Student: The target is small ribosomal subunit protein eS24 from the TACK group.

Target sequence: MEEAIEVVSKVSRKSIPRREYEIKVKHAGRGIPSRAELRKMLIPNLRENPDTTVIVKILGETGLQESKVIVHAYDDRGVMELFEPGHVLRKNFQIEEKEGEEGDKG

Starting binder sequence: DAELTRMVQELLPGVSERNVETLVRLIRWRARQVLKLDSPGRQQALIDENGAVTAAAIIRKFGLDPSRFDEIKSGYMDVLTQAVREVAAEQ

Predicted starting complex, target first:
């Protein structure tokens, strides 16, 4: 059975170079798809670049028929890394949180 | 661009060269968005909005003192204003 995808909204920001999507994913009790599965399913459907697109939030429970998924898509990787919290980046890309730009503080 | 890079480095000493380059790319992108607007009033409003958003992001990303918000916002807006000038001259 194929999950149904509904783009509830798409907002292009003027002050942050990203598109913000709210998406409903209907999974009819099959359990919430993983972030990796959602990335594979959603990002091509949105025609966004997987290297600059993150699943921000997945709101739903296994017993529910649908989940709400928040996606941020960027045009520039460095800008994405500036605006997105480190935990979001790690969940999407398995990236180390610390950068060298501010130095190491004990 | 050397001038924008210098301005960002003065505003944010200790931020890595990579992050300075990222900020300059963002600032030039925003300058292009400002130039798409058809009135000086709307252009200035976008500059003001971008200033607040970017100052907050910089403080959060680099762990800076929140009391520097007005300083960082003002400095960023100066850099963005310069970038608008430079991008306009390139068109």
């Amino acid at each position: 059975m194929e999950e149904a995808i509904e783009v509830v909204s798409k907002v292009s920001r003027k002050s942050i170079p990203r598109r913000e999507y709210e998406i409903k994913v209907k999974h009819a009790g099959r359990g919430i798809p993983s972030r990796a599965e959602l990335r594979k399913m959603l990002i091509p459907n949105l025609r966004e670049n997987p290297d600059t697109t993150v699943i921000v939030k997945i709101l739903g429970e296994t017993g529910l028929q649908e989940s709400k998924v928040i996606v941020h898509a960027y045009d520039d990787r460095g800008v994405m890394e500036l605006f997105e919290p480190g935990h979001v980046l790690r969940k999407n890309f398995q990236i180390e949180e610390k950068e060298g730009e501010e130095g190491d503080k004990g | 661009d050397a001038e924008l890079t210098r301005m960002v480095q003065e505003l944010l000493p200790g931020v890595s060269e990579r992050n300075v380059e990222t900020l300059v790319r963002l600032i030039r992108w925003r300058a292009r968005q400002v130039l798409k607007l058809d009135s000086p009033g709307r252009q200035q409003a976008l500059i003001d909005e971008n200033g607040a958003v970017t100052a907050a992001a910089i403080i959060r990303k680099f762990g800076l003192d929140p009391s520097r918000f007005d300083e960082i916002k003002s400095g960023y807006m100066d850099v963005l204003t310069q970038a608008v000038r430079e991008v306009a001259a390139e068109q």

Tutor: All the structures and binding changes here come from computation, not from measurement.

Student: What happens with L23A and R25S in the binder?

Tutor: Predicted binding is reduced. In the starting design, R25 on the binder's second helix forms a salt bridge with target D76, and L23 grazes target L82. Serine has no charge to pair with D76, which may matter, but the mutant cannot be placed reliably on the target. The starting design remains the incumbent.

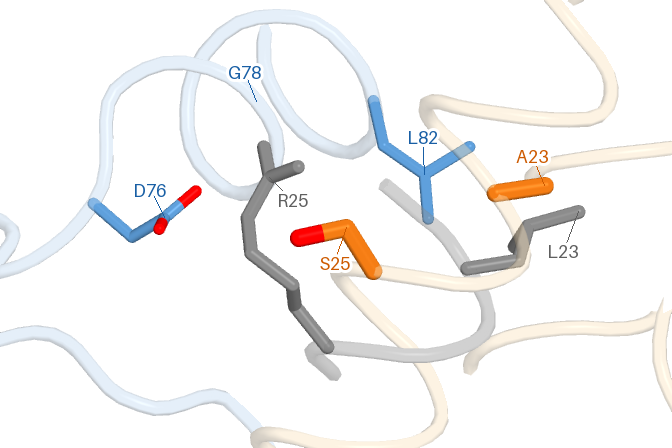
R25S and L23A near target D76, G78 and L82, with old side chains gray, new ones orange and target residues blue. The close-ups each come from a single predicted structure, whose polar contacts are dashed; a bond that most other predictions lack is treated as absent in the text.

Student: And W29H with L46E?

Tutor: This also reduces predicted binding, so the incumbent stays. Binder W29 lies against target I16 and P17, and binder L46 against target K14. Smaller histidine and charged glutamate plausibly cover that loop less well, though the mutant's position is too uncertain to tell.

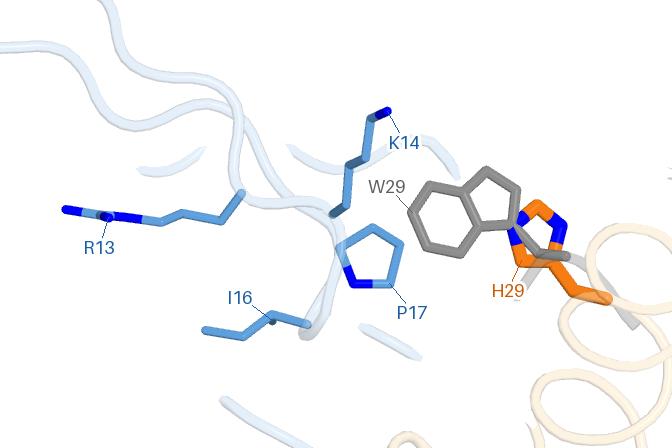
W29H beside target R13, K14, I16 and P17.

Student: What about L46I and F62P?

Tutor: Predicted binding is reduced, and neither is kept. Both sit on the binder's third helix, where L46 meets target K14 and F62 brushes target L82. Isoleucine changes the branching and proline can disrupt a helix, but again there is no dependable arrangement to inspect.

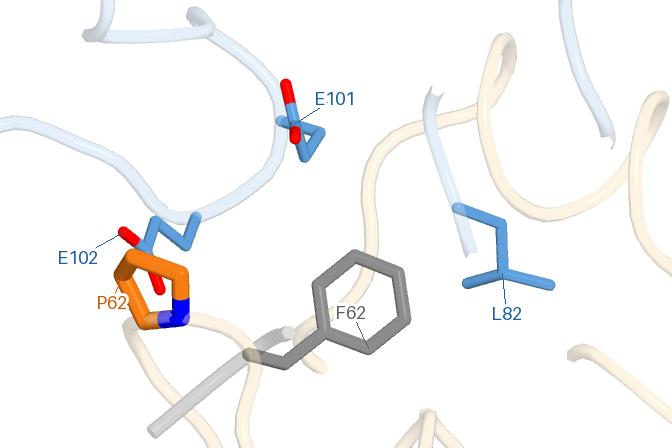
F62P, laid onto the earlier design's pose, with target L82, E101 and E102.

Student: How does A57V fare?

Tutor: It improves predicted binding and becomes the incumbent. On the binder's third helix, A57 touches target F83, whereas valine reaches both L82 and F83. The binder shifts, and its L46 loses contact with target K14. The substitution clearly earns the credit, probably by filling more space against that hydrophobic pair.

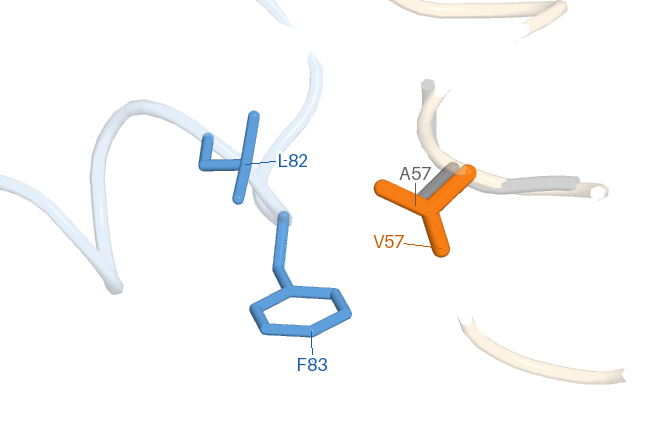
A57V beside target L82 and F83.

Student: Next, T22V with R30Q?

Tutor: Predicted binding improves, and both join the incumbent. Binder V22 rests on target G78 and V79 as threonine does, but with a methyl replacing the hydroxyl, which may suit that nonpolar spot. In the shifted pose, binder R30 only skims target S15 and I16, while Q30 hydrogen-bonds to the S15 backbone. Binder N50 also gains a hydrogen bond to S15. Either substitution could be responsible.

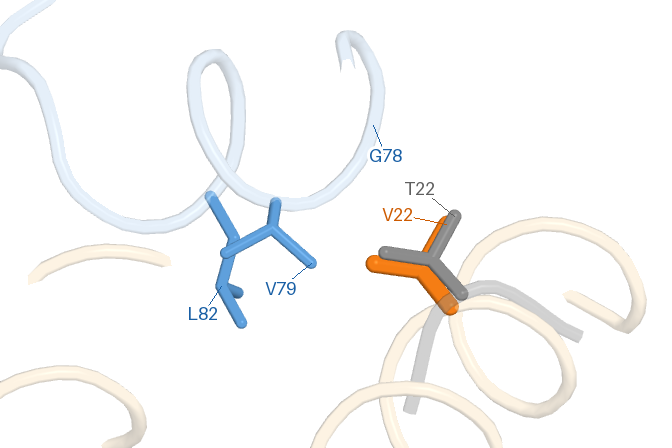
T22V with target G78, V79 and L82.

Student: What do N50S and F69H do?

Tutor: They improve predicted binding, and both are carried forward. Binder S50 gives up asparagine's hydrogen bond and hardly reaches target S15, but binder L46 and E49 now settle against that residue. Perhaps the smaller side chain makes room for them. Position 69, on the binder's fourth helix, has no lasting target contact either way, though an indirect effect is possible.

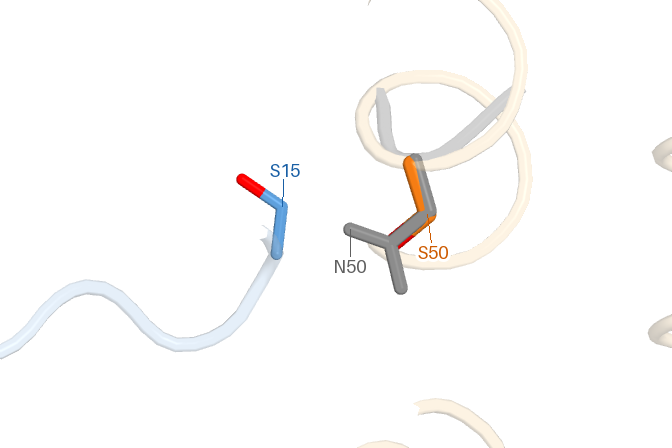
N50S near target S15, with the old binder laid onto the new pose.

Student: And L26G with V53P?

Tutor: Predicted binding is greatly reduced, and the incumbent stands. Binder L26 spans target P17, V79 and F83, while glycine only grazes the first two. Binder position 53 still touches target I16 as proline. The binder shifts and picks up other contacts, but its R18 loses the salt bridge to target E81, and its W29 leaves target S15 and I16. Removing a central hydrophobic side chain probably hurts, as may putting glycine and proline into helices.

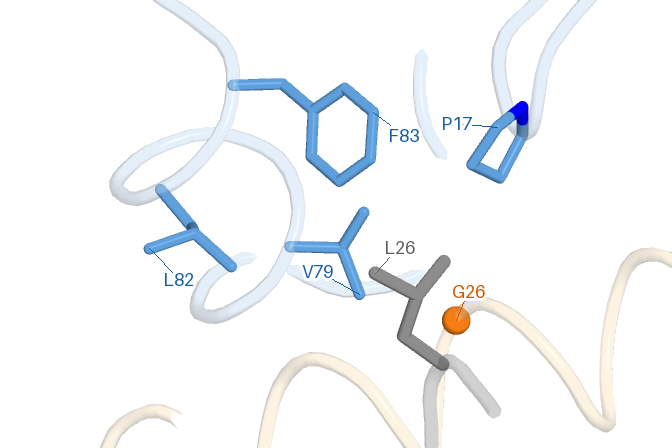
L26G with target P17, V79, L82 and F83.

Student: What about G14R and R60K?

Tutor: Predicted binding is essentially unchanged, so neither is adopted. Position 14, in a binder loop, makes no steady target contact with either residue. Binder R60 hydrogen-bonds to the backbone of target L82 and F83, and lysine does not, which suggests those bonds add little.

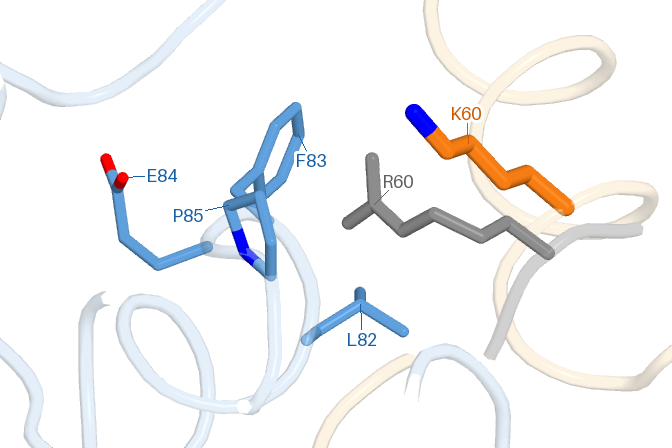
R60K near target L82, F83, E84 and P85.

Student: How about W29V with V57Y?

Tutor: The incumbent holds, with predicted binding about level. Binder W29 covers target K14 through P17, while valine reaches only P17. Binder Y57 touches target I16 and F83 in place of L82 and F83. The pose moves, and binder R60 loses its bond to the F83 backbone. Tyrosine's ring may make up for the missing tryptophan, but the effects cannot be separated.

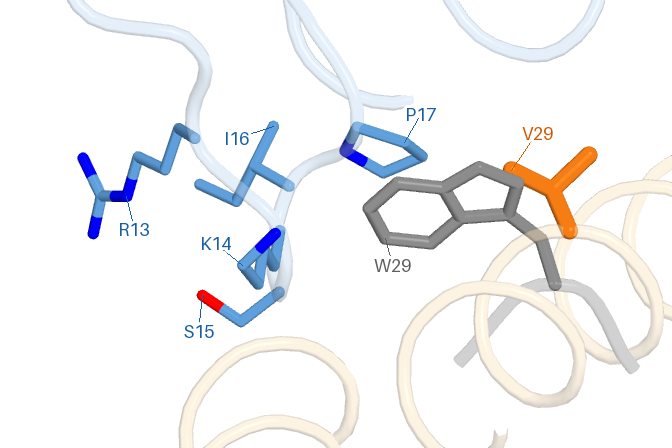
W29V beside target R13, K14, S15, I16 and P17.

Student: And N19D with R60Q?

Tutor: There is no real change in predicted binding, and the incumbent stays. Binder position 19 has no consistent target contact before or after. Q60 drops arginine's bonds to the target's L82 and F83 backbone, again without apparent cost.

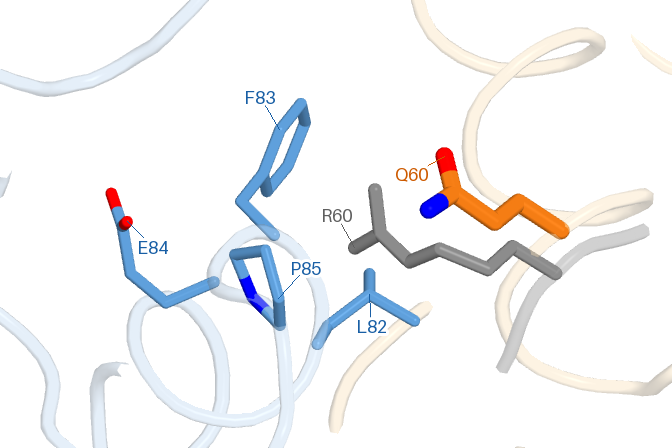
R60Q near target L82, F83, E84 and P85.

Student: What does I58L do?

Tutor: It leaves predicted binding about the same and is not kept. Although it lies next to V57 on the binder's third helix, neither hydrophobic side chain engages the target.

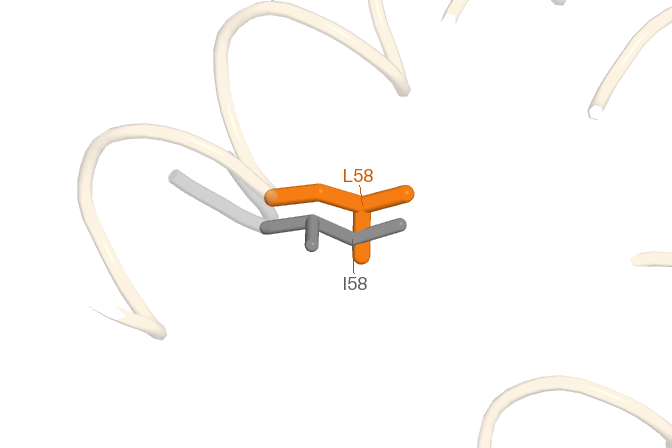
I58L, with no target residue close enough to draw.

Student: And P40E?

Tutor: Predicted binding hardly moves, so the incumbent remains. This position on the binder's third helix is away from the target, and the added negative charge finds no partner there.

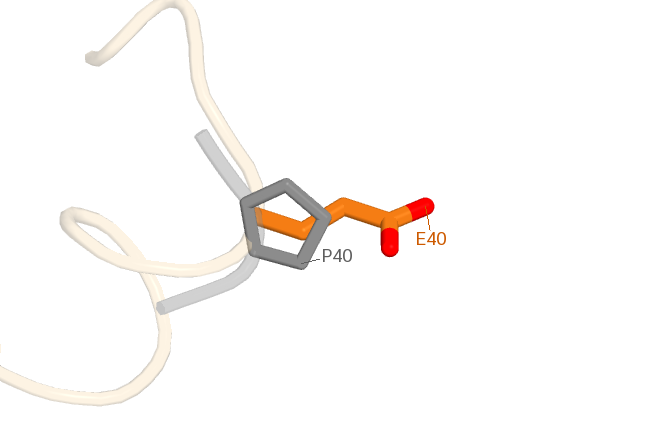
P40E, with no target residue near enough to show.

Student: What happens with R18K and K61R?

Tutor: Predicted binding is effectively unchanged, and neither is retained. Binder K18 loses arginine's salt bridge to target E81. Binder R61 still leans on target L82 but lacks lysine's hydrogen bond to the E81 backbone. Both links to E81 therefore seem dispensable here, perhaps because water competes well for such polar groups.

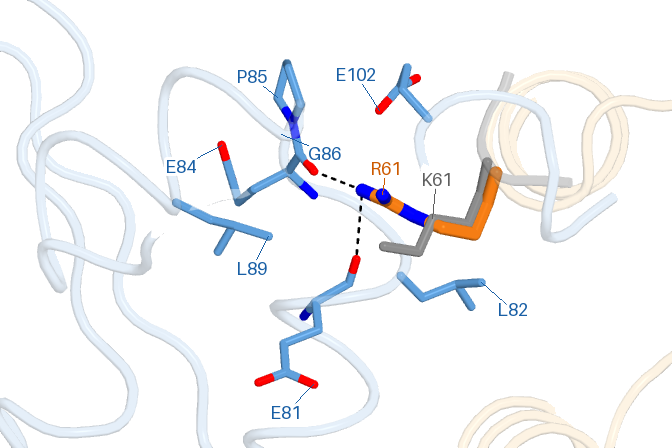
K61R among target E81, L82, E84, P85, G86, L89 and E102.

Student: What about V15R with E49D?

Tutor: Predicted binding stays roughly even, as does the incumbent's standing: it is not replaced. Binder V15 has no steady target contact, but R15 forms a salt bridge with target D104, which also gains a hydrogen bond from binder N19. The shorter binder D49 keeps the hydrogen bond to target S15 while losing glutamate's close fit against it. Gains and losses may cancel, or all may be small.

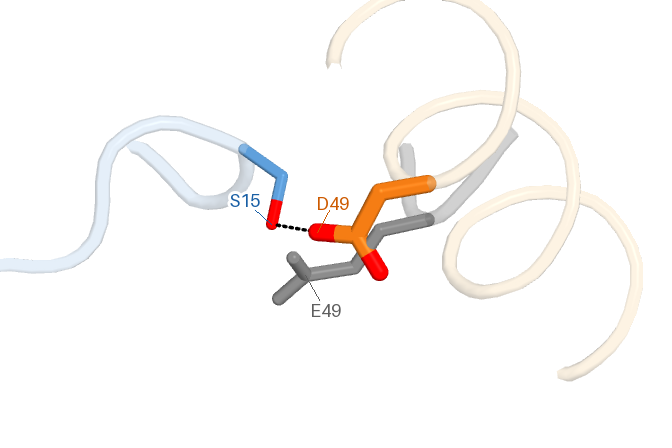
E49D beside target S15.

Student: And V22T with S50F?

Tutor: That pair reduces predicted binding and is dropped. Binder T22 still meets target G78 and V79, but brings back a hydroxyl. Binder F50 presses on target S15, which serine scarcely reaches. Meanwhile binder W29 loses target K14 and S15, and binder Q30 loses its bond to the S15 backbone. The ring may crowd that loop, and the more polar threonine may contribute too.

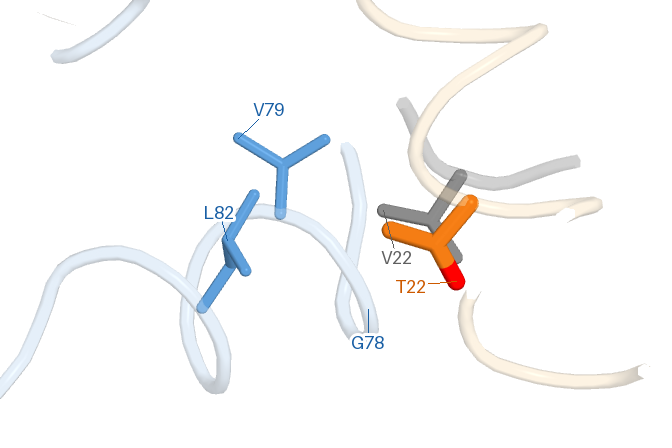
V22T with target G78, V79 and L82.

Student: How do R25K and F62I fare?

Tutor: Predicted binding is reduced, leaving the incumbent in place. Binder K25 preserves the salt bridge and nestles against target D76. Binder F62 rests on target L82 in the incumbent, whereas isoleucine only brushes target G103. New contacts from binder V22 to target L82 and from binder K61 to the target's E84 backbone do not rescue it. Losing the ring is a plausible cause, though lysine may also be a poorer partner for D76.

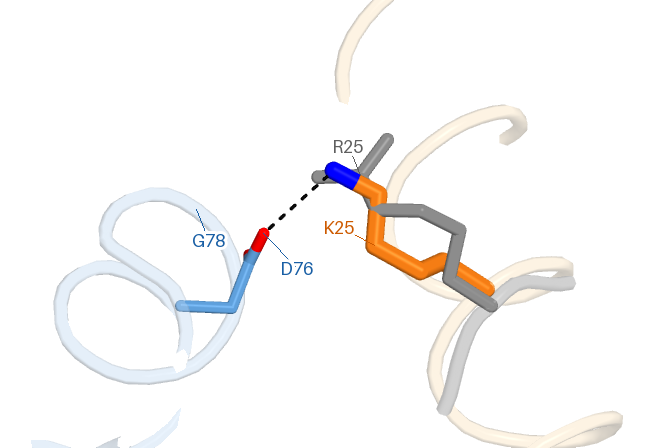
R25K near target D76 and G78.

Student: What about R60V and G63V?

Tutor: Predicted binding is about unchanged, and neither carries forward. Binder V60 cannot make arginine's hydrogen bonds to the target's L82 and F83 backbone. In the following binder loop, V63 loses glycine's faint touch on target G103. Like lysine and glutamine, valine appears tolerated at position 60.

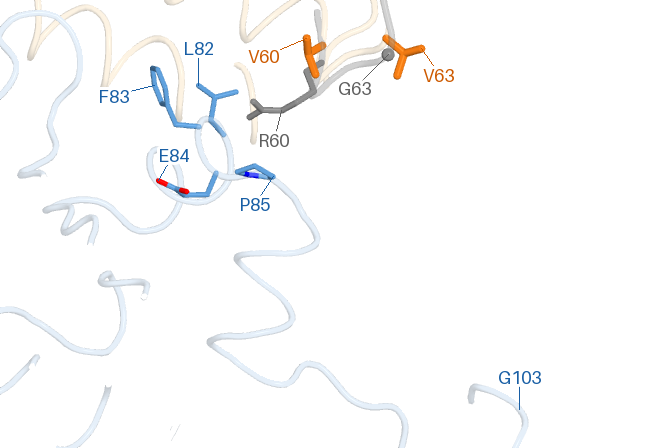
R60V and G63V with target L82, F83, E84, P85 and G103.

Student: And G14R with T54G?

Tutor: Predicted binding is improved, making this mutant the incumbent. Binder R14 now lies against target K105, where glycine has no contact; both are positive, so this is presumably not charge attraction. Binder G54 gives up threonine's slight contact with target F83. Binder V22, V53 and F62 gain contacts with target L82, F83 and E102, respectively. Removing threonine may let the helices seat more closely. G14R brings no gain alongside R60K, which hints at T54G but does not isolate it.

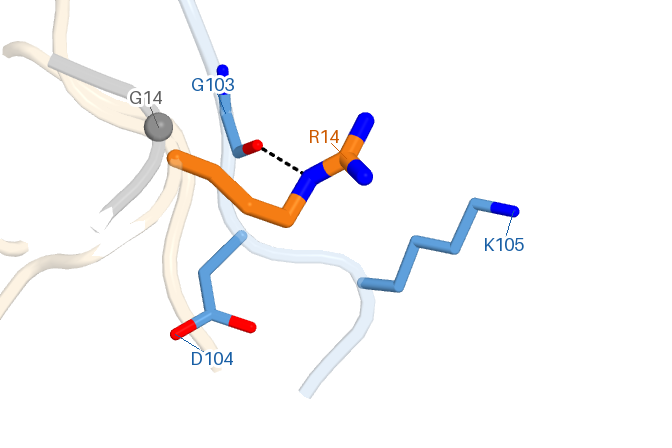
G14R near target G103, D104 and K105.

Student: What do R25A and K61R do?

Tutor: They reduce predicted binding and are not kept. Binder A25 loses the salt bridge to target D76, while binder R61 retains lysine's contacts with target L82 and the E81 backbone. Binder L26, L46 and F62 also lose target V79, S15 and E102, respectively. Since K61R is tolerated alongside R18K, R25A is the likelier cause.

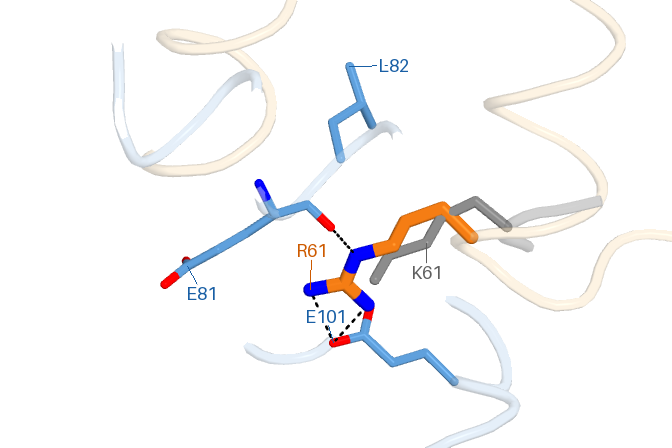
K61R with target E81, L82 and E101.

Student: Which design is best overall?

Tutor: The incumbent carrying G14R, T22V, R30Q, N50S, T54G, A57V and F69H. Its predicted binding is greatly improved over the start, and its interface is modelled with confidence.

Final binder sequence: DAELTRMVQELLPRVSERNVEVLVRLIRWQARQVLKLDSPGRQQALIDESGAVGAAVIIRKFGLDPSRHDEIKSGYMDVLTQAVREVAAEQ

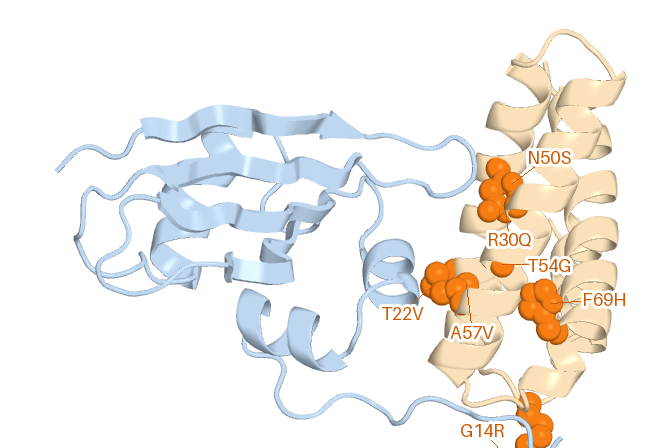
The final complex, with the target pale blue, the binder pale orange and side chains that differ from the start as orange spheres.

Student: So what does this target want from a binder?

Tutor: The predictions favor hydrophobic coverage of target V79, L82 and F83 and the neighboring I16 and P17. The binder supplies it with leucine at 26, valines at 22, 53 and 57, and phenylalanine at 62. Only A57V is shown to help on its own; the other preferences are inferred from paired substitutions and contacts.

Along the target's K14 to P17 loop, they favor binder W29 and L46 for nonpolar contact, with Q30 and E49 hydrogen-bonding to target S15, although valine at 29 is tolerated alongside tyrosine at 57. Small residues at binder positions 50 and 54 seem to leave useful room. Arginine at binder position 25, opposite target D76, looks worth keeping, since every mutant replacing it has reduced predicted binding. The polar contacts of binder R18, R60 and K61 appear more negotiable.

The predictions argue against stripping the side chain from binder position 26, putting proline into the contacting third helix, or crowding target S15 with a bulky ring at binder position 50.